Designing an antibody Fv against a Pseudomonas DUF5629 protein

Our target is a DUF5629 domain-containing protein from the Pseudomonas syringae group: MTTTPTTLLAALEATTMLEIDGLHAWDFSLGDELNVECMDGRERKVWRFSKAQVDAATFDESLQSWVINDGNADHRIICLDAFTPSDEDDSAQD

We start from this antibody Fv, numbered sequentially along each chain: VH: QVQLQQSGAELMKPGASVKISCKATGYSKVGKVIAWVKQRPGHGLEWIGEILVAAGRTNYNEKFKGKATFTADTSSNTAYMQLSSLTSEDSAVYYCARLLKLYNVFHYWGQGTTLTVSS VL: DIQMTQTTSSLSASLGDRVTISCRASQDIDDNLNWYQQKPDGTVKLLIYYTDFLQSGVPSRFSGSGSGTDYSLTISNLEQEDIATYFCQQGDSEPLTFGGGTKLEIK

Computed backbone of the complex, before any changes:
Amino acid sequence: MTTTPTTLLAALEATTMLEIDGLHAWDFSLGDELNVECMDGRERKVWRFSKAQVDAATFDESLQSWVINDGNADHRIICLDAFTPSDEDDSAQD
Amino acid sequence: QVQLQQSGAELMKPGASVKISCKATGYSKVGKVIAWVKQRPGHGLEWIGEILVAAGRTNYNEKFKGKATFTADTSSNTAYMQLSSLTSEDSAVYYCARLLKLYNVFHYWGQGTTLTVSS
Amino acid sequence: DIQMTQTTSSLSASLGDRVTISCRASQDIDDNLNWYQQKPDGTVKLLIYYTDFLQSGVPSRFSGSGSGTDYSLTISNLEQEDIATYFCQQGDSEPLTFGGGTKLEIK
């Protein structure tokens, strides 16, 4: 069983898919910044967060989501695990 | 710009094992799922399975369970596939690819690694 | 398992032509159909995802269509660099499966 992540970074490392502000992310990655790309209909939308903004994110227990601020507004990130249907994988052999 | 760099071609004898590497470079450090694909003439492309590099979690096509084993080194952002008990049926080009799970899309592909198994 | 069928294994066309490559799934895949190009040197790239979304950097002469079990890739104004083998792939259910490929040649 995965433990509950204590930081957004730890949650992102365990996540195969996420939502931001109710949109499913097409792709997400972390380099110098966290980039989250979604398709809103036929339009691509990209959110960018600095490492400091990622580190400052807090978990909202009541809504089971992360809150991250981009310097202007709060955004909600929900981390999802698309591997869930097959939880008997062999990677756990240590 | 994301690139997947695979290890070089291998010439192996039946019964041996081989380990193929796939190193990701670029900005993709979280949520990286690396899939493996086999291409053999007359058999097309076959999905072998995938690994979430950061967590080491794996998912295998049932057909390849017992043949393929995936591992990863998060610090070097490298995925590995080991093929065991090699036979001539394992001779193929093997690709790694960045798999995006929303639509199960093979987004970026490595250059391929040719494996030849002959006595 | 979902079988993906590309009944045309080889296709010849002239520069400037419009070609259509067909792909059929053995069951409804809910528009989750992707297209790939494999060049003669073995390099593979994504062209189209989820039936008709064009991947970034892919020329607009490529387009996708279809629904249910029947899907198509169309290349308009065929160019020399389009010599390749084209594969469809369903992402709806595991195991993820590919079509057998359609090799496009310029006559």
């Amino acid at each position: 069983m995965t433990t509950t992540p204590t930081t957004l970074l730890a949650a992102l490392e365990a996540t195969t898919m996420l939502e931001i502000d109710g949109l499913h992310a097409w792709d997400f990655s972390l380099g110098d910044e966290l980039n989250v790309e979604c398709m809103d209909g036929r339009e691509r939308k990209v959110w960018r967060f600095s490492k400091a903004q990622v580190d400052a994110a807090t978990f909202d227990e009541s809504l089971q989501s992360w809150v991250i601020n981009d310097g202007n507004a709060d955004h909600r990130i929900i981390c999802l695990d698309a591997f869930t249907p097959s939880d008997e994988d062999d990677s756990a052999q240590d | 710009q994301v690139q997947l760099q695979q290890s070089g071609a291998e010439l192996m004898k039946p019964g041996a094992s081989v380990k193929i590497s796939c190193k990701a470079t670029g900005y993709s450090k979280v949520g990286k799922v690396i899939a493996w694909v086999k291409q053999r003439p007359g058999h097309g492309l076959e999905w072998i399975g995938e690994i979430l590099v950061a967590a080491g979690r794996t998912n295998y096509n049932e057909k390849f369970k017992g043949k393929a084993t995936f591992t990863a080194d998060t610090s070097s952002n490298t995925a590995y596939m080991q093929l065991s008990s090699l036979t001539s049926e394992d001779s193929a080009v093997y690709y790694c690819a960045r798999l995006l799970k929303l639509y199960n899309v093979f987004h970026y592909w490595g250059q391929g690694t040719t494996l030849t198994v002959s006595s | 398992d979902i079988q993906m069928t590309q009944t045309t294994s080889s296709l010849s066309a002239s520069l400037g032509d419009r070609v259509t490559i067909s792909c059929r799934a053995s069951q409804d895949i809910d528009d989750n159909l992707n297209w790939y190009q494999q060049k003669p040197d073995g390099t593979v790239k994504l062209l189209i995802y989820y039936t008709d979304f064009l991947q970034s950097g892919v020329p607009s002469r490529f387009s996708g269509s279809g629904s249910g079990t029947d899907y198509s890739l169309t290349i308009s104004n065929l160019e020399q660099e389009d010599i390749a083998t084209y594969f469809c792939q369903q992402g709806d259910s595991e195991p993820l499966t590919f079509g057998g490929g359609t090799k496009l040649e310029i006559k």

The site spans the target's helix around Leu12 and Glu13, the loop after it, and a strand running from Trp26 to Leu30. The heavy-chain loops cover this surface, while the light chain meets Trp26, Met39, Arg42 and Arg44. Every structure and binding outcome here is computed, and none has been measured. Each step modifies the best design so far, which we call the parent.

Step 1. The variant with heavy-chain K101G and light-chain Y49K is predicted to bind far less well than the parent. In CDR-H3, Lys101 lies against the target's Thr16, Ala82 and Phe83, while the framework residue Tyr49 rests on Trp26 and hydrogen-bonds to Arg44. Glycine removes a side chain, and lysine brings positive charge near an arginine. Either could hurt, but the variant cannot be placed reliably, so we cannot see which.

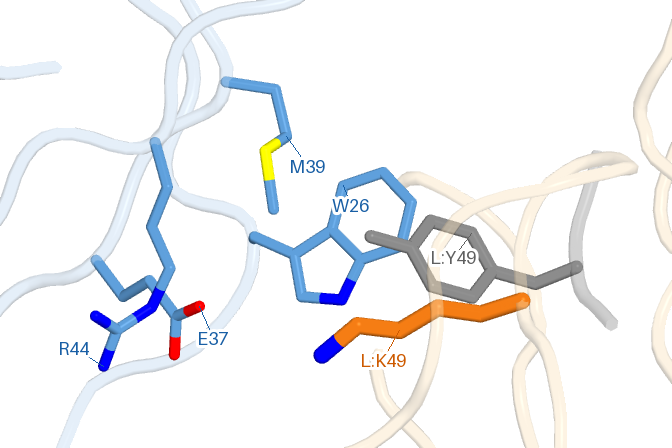
Light-chain Y49K near Trp26, Met39 and Arg44, with the old side chain gray, the new one orange and target residues blue. These views use one predicted model apiece and draw its polar contacts as dashes; some don't hold up in repeat predictions, and the text doesn't count them.

Step 2. Against the parent, heavy-chain L102H likely wins on binding. Leu102 touches the target's Met17, His24 and Trp26. Histidine keeps the latter two and adds Ala25, while heavy-chain Lys101 takes over Met17. A flat, polar ring may suit these aromatic neighbours, even though several heavy-chain contacts with the target's Phe83 disappear. We carry His102 forward.

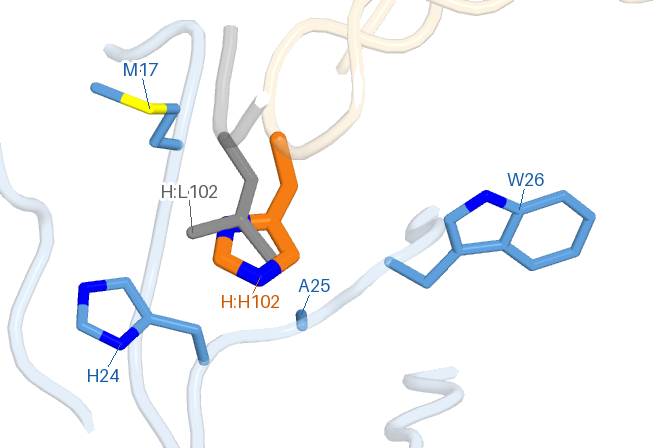
Heavy-chain L102H with target Met17, His24, Ala25 and Trp26.

Step 3. Compared with the parent, the binder carrying heavy-chain V30W shows a predicted loss of affinity. Val30, in CDR-H1, nestles between the target's helix and strand, touching Leu12, Glu13, Phe28, Ser29 and Leu30. Tryptophan reaches Leu9 but gives up Leu12, Phe28 and Ser29, which suggests it is too bulky to settle there. Valine stays.

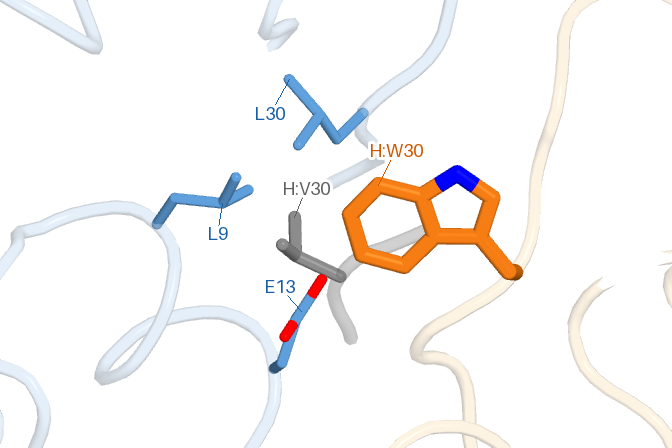
Heavy-chain V30W with target Leu9, Glu13 and Leu30, the old binder overlaid on the new pose.

Step 4. The heavy-chain S28N/R57N variant falls far short of the parent in predicted binding. Asn28 preserves the serine's hydrogen bond to the target's Leu30 backbone. In CDR-H2, however, Arg57 bonds to the Ala14 backbone and forms a salt bridge with Asp81, whereas the short, neutral asparagine only touches Phe83. The pose also shifts. Losing the arginine is a plausible cause, though the changes are not separated, and we keep neither.

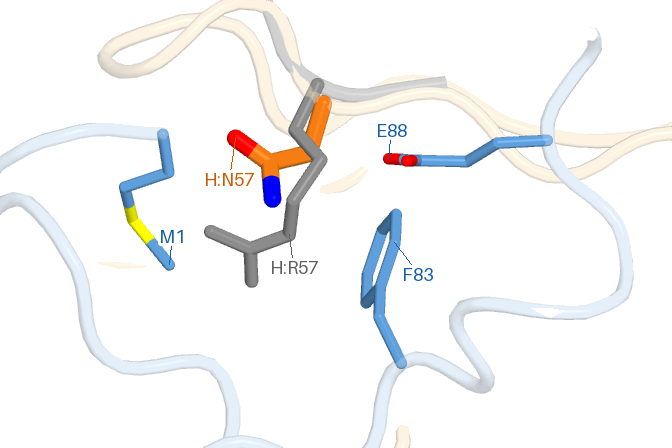
Heavy-chain R57N with target Met1, Phe83 and Glu88, the old binder overlaid on the new pose.

Step 5. Against the parent, light-chain N32L/Y49F is expected to win on binding. Position 32, in CDR-L1, makes no lasting target contact before or after. Tyr49 in this parent touches only the target's Trp26, and phenylalanine adds Met39. Shedding the hydroxyl may suit that nonpolar patch, but we cannot divide the credit. Both changes go forward.

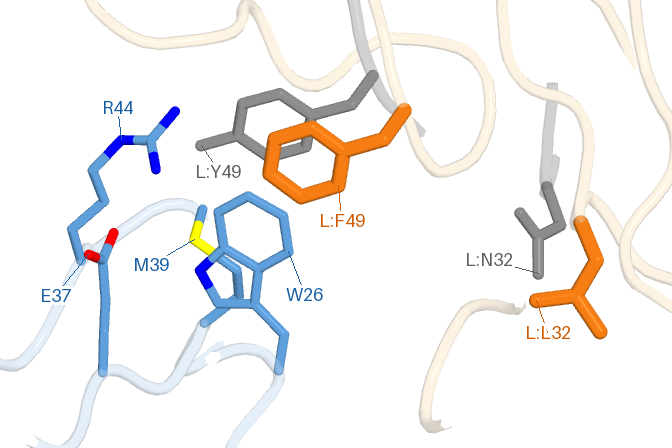
Light-chain N32L/Y49F with target Trp26, Glu37, Met39 and Arg44.

Step 6. Now take heavy-chain S28T with light-chain F49Y, where the computed affinity drops below the parent's. Threonine retains a hydrogen bond to the target's Leu30 backbone but loses the serine's packing and backbone-to-backbone bond there. Tyrosine keeps Trp26 and lets go of Met39. Either loss could matter, and the parent stands.

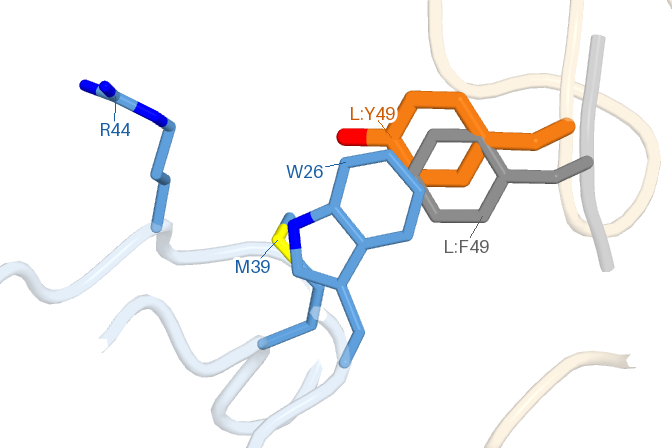
Light-chain F49Y with target Trp26, Met39 and Arg44.

Step 7. The light-chain F53W variant is predicted to underperform the parent by a wide margin. Phe53, in CDR-L2, lies against the target's Met39 and Arg42. Tryptophan holds Met39 and bonds to the Gly41 backbone, but leaves Arg42. Across the interface, heavy-chain Ser28 and Val30 lose some of their hold on the target's strand, so the larger ring may be nudging the whole Fv. We keep phenylalanine.

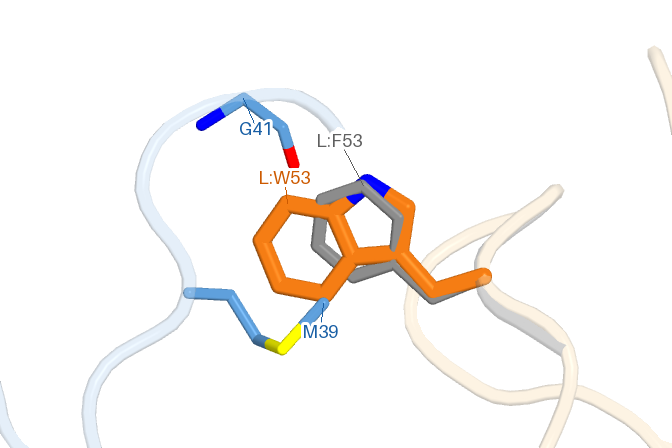
Light-chain F53W with target Met39 and Gly41, the old binder overlaid on the new pose.

Step 8. Against the parent, heavy-chain H102L with light-chain F49Y likely loses on binding. Both restore starting residues. Leucine touches the target's His24 and Trp26 just as histidine does, but Tyr49 misses Met39, and heavy-chain His107 comes away from Trp26. A looser fit around that tryptophan may be the cost, and we discard the pair.

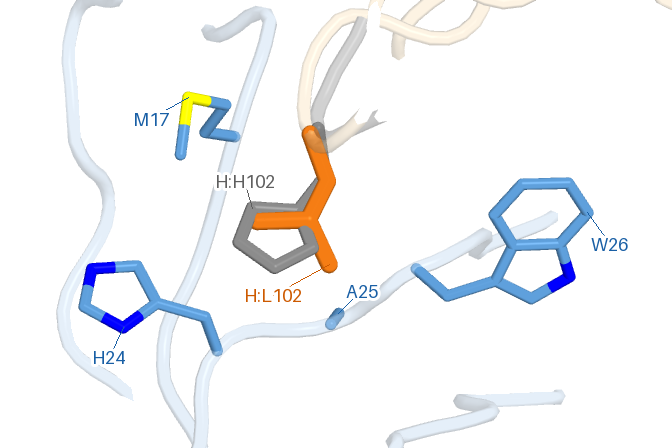
Heavy-chain H102L with target Met17, His24, Ala25 and Trp26.

Step 9. Relative to the parent, heavy-chain L52Y brings a large predicted loss of affinity. Leu52, in CDR-H2, sits against the target's Ala14 and Thr16. A tyrosine ring may crowd that loop, although with no trustworthy pose for the variant this remains a guess. Leucine stays.

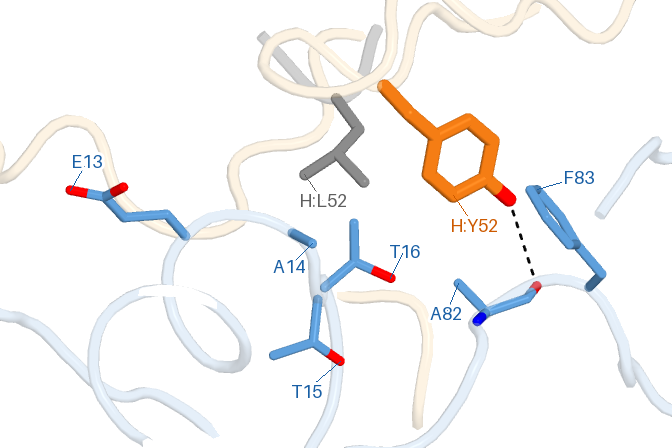
Heavy-chain L52Y with target Glu13 through Thr16, Ala82 and Phe83.

Step 10. The light-chain F53A variant's modelled binding is weaker than the parent's. Where phenylalanine covers the target's Met39 and Arg42, alanine only grazes Met39. Together with step 7, this suggests that the spot needs filling and that phenylalanine is about the size for it, so we retain it.

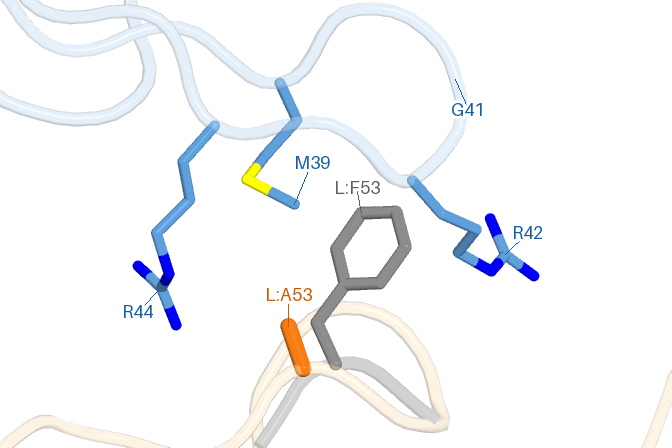
Light-chain F53A with target Met39, Gly41, Arg42 and Arg44.

Step 11. Against the parent, heavy-chain K32L with light-chain L54E likely wins on binding. The contacts do not explain this. Heavy-chain position 32 has no persistent target partner either way, and light-chain position 54 bonds to Arg44 through its backbone in both designs. Removing a positive charge and adding a negative one might complement the target's Arg42 and Arg44, but that is inference. Both changes join the parent.

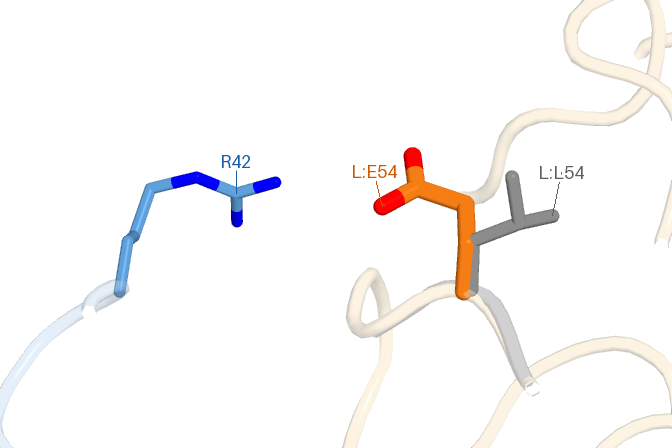
Light-chain L54E with target Arg42.

Step 12. We try heavy-chain L52Y on this new parent, and it shows a predicted loss of affinity. This time we can see the tyrosine: it extends leucine's footprint on the target's Ala14 and Thr16 to Glu13 and Thr15, and hydrogen-bonds to the Leu12 and Thr15 backbones. Notice that extra contacts need not help. Accommodating the ring may cost more than they return, and we keep leucine.

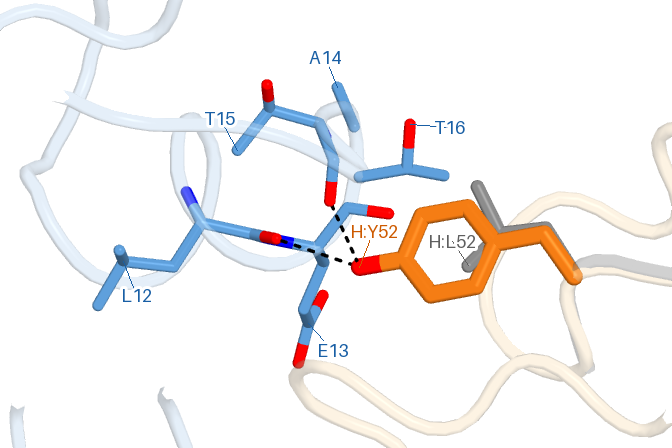
Heavy-chain L52Y with target Leu12 through Thr16.

Step 13. The heavy-chain S28N/L52F variant is expected to underperform the parent. Asn28 packs against the target's Leu30 and bonds to it backbone to backbone, while Phe52 adds Thr15 and Phe83 to leucine's contacts. Nothing here plainly explains the decline. It fits the tyrosine results at position 52, but the asparagine may contribute. Neither is kept.

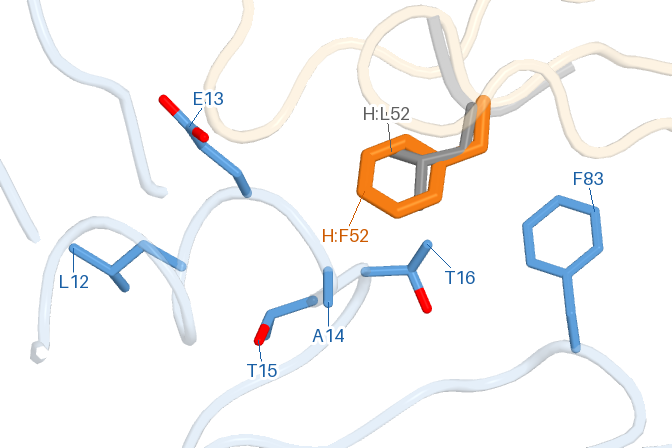
Heavy-chain L52F with target Leu12 through Thr16 and Phe83.

Step 14. Against the parent, heavy-chain R98Q likely loses heavily on binding. Arg98, at the base of CDR-H3, forms a salt bridge with the target's Asp27 and a hydrogen bond to the Phe28 backbone. Glutamine, shorter and uncharged, sustains neither, and heavy-chain Lys29 also loses its salt bridge to Glu13. The arginine appears to be an anchor, and it stays.

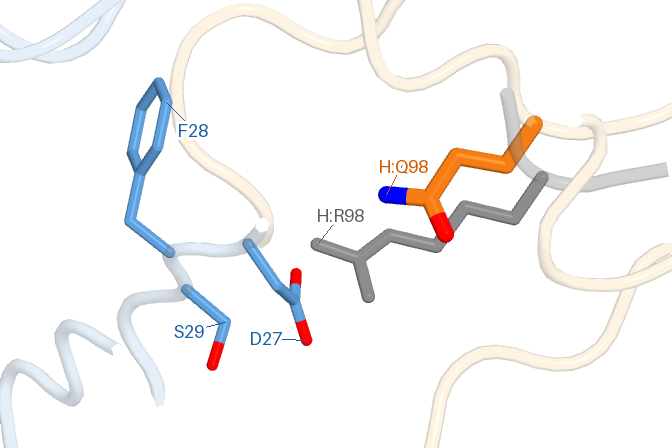
Heavy-chain R98Q with target Asp27, Phe28 and Ser29.

Step 15. Compared with the parent, the binder carrying heavy-chain S28P/G31A shows a steep fall in predicted affinity. Ser28 bonds to the target's Leu30 backbone, and Gly31 just brushes Leu12 and Phe28. Proline cannot donate a hydrogen bond, and alanine adds a methyl where room may be scarce. Either could distort CDR-H1, but the variant's placement is too uncertain to tell. We drop both.

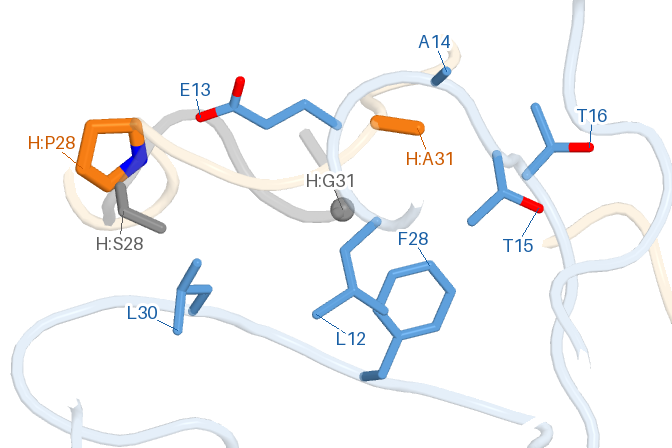
Heavy-chain S28P/G31A with target Leu12 through Thr16, Phe28 and Leu30.

Step 16. Applied to the current parent, heavy-chain H102L with light-chain F49Y gives far weaker predicted binding. As in step 8, Leu102 keeps the target's His24 and Trp26, while Tyr49 loses Met39. Here the backbone bond from light-chain Glu54 to Arg44 also goes, which may help explain the larger penalty. The parent stands.

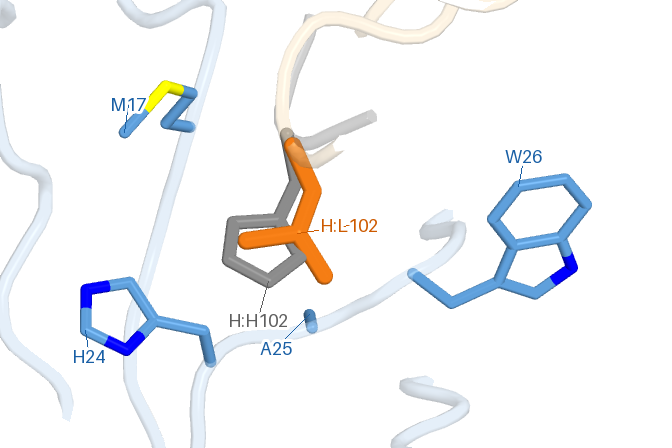
Heavy-chain H102L with target Met17, His24, Ala25 and Trp26.

Our best design is therefore the one from step 11, carrying heavy-chain K32L/L102H and light-chain N32L/Y49F/L54E. It has a confidently modelled interface and is predicted to bind far better than the starting Fv.

Its sequence is: VH: QVQLQQSGAELMKPGASVKISCKATGYSKVGLVIAWVKQRPGHGLEWIGEILVAAGRTNYNEKFKGKATFTADTSSNTAYMQLSSLTSEDSAVYYCARLLKHYNVFHYWGQGTTLTVSS VL: DIQMTQTTSSLSASLGDRVTISCRASQDIDDLLNWYQQKPDGTVKLLIFYTDFEQSGVPSRFSGSGSGTDYSLTISNLEQEDIATYFCQQGDSEPLTFGGGTKLEIK

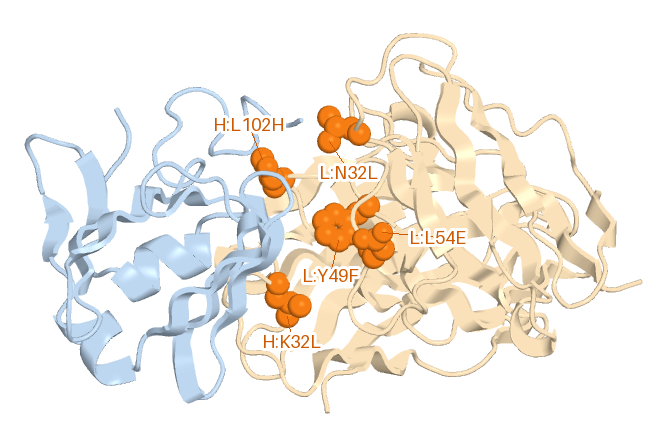
The final complex, with the target pale blue, the binder pale orange and side chains that differ from the start as orange spheres.

So what does this target want? The predictions favor enclosing its Trp26 with heavy-chain Leu100, His102, Tyr103, Val105 and His107, joined by light-chain Phe49. Histidine at 102 helps on its own, while the evidence for Phe49, Glu54 and the leucines at position 32 of each chain comes only from paired changes. The predictions also favor long, positive side chains facing the target's acids: heavy-chain Arg98 at Asp27 and, less certainly, Arg57 at Asp81.

Elsewhere, they favor a close fit in size: compact, nonpolar heavy-chain Val30 between helix and strand, heavy-chain Leu52 against Ala14 and Thr16, and light-chain Phe53 over Met39 and Arg42. They argue against larger rings at those positions, against shrinking Phe53 to alanine and, more tentatively, against disturbing heavy-chain Ser28, Gly31 or Lys101.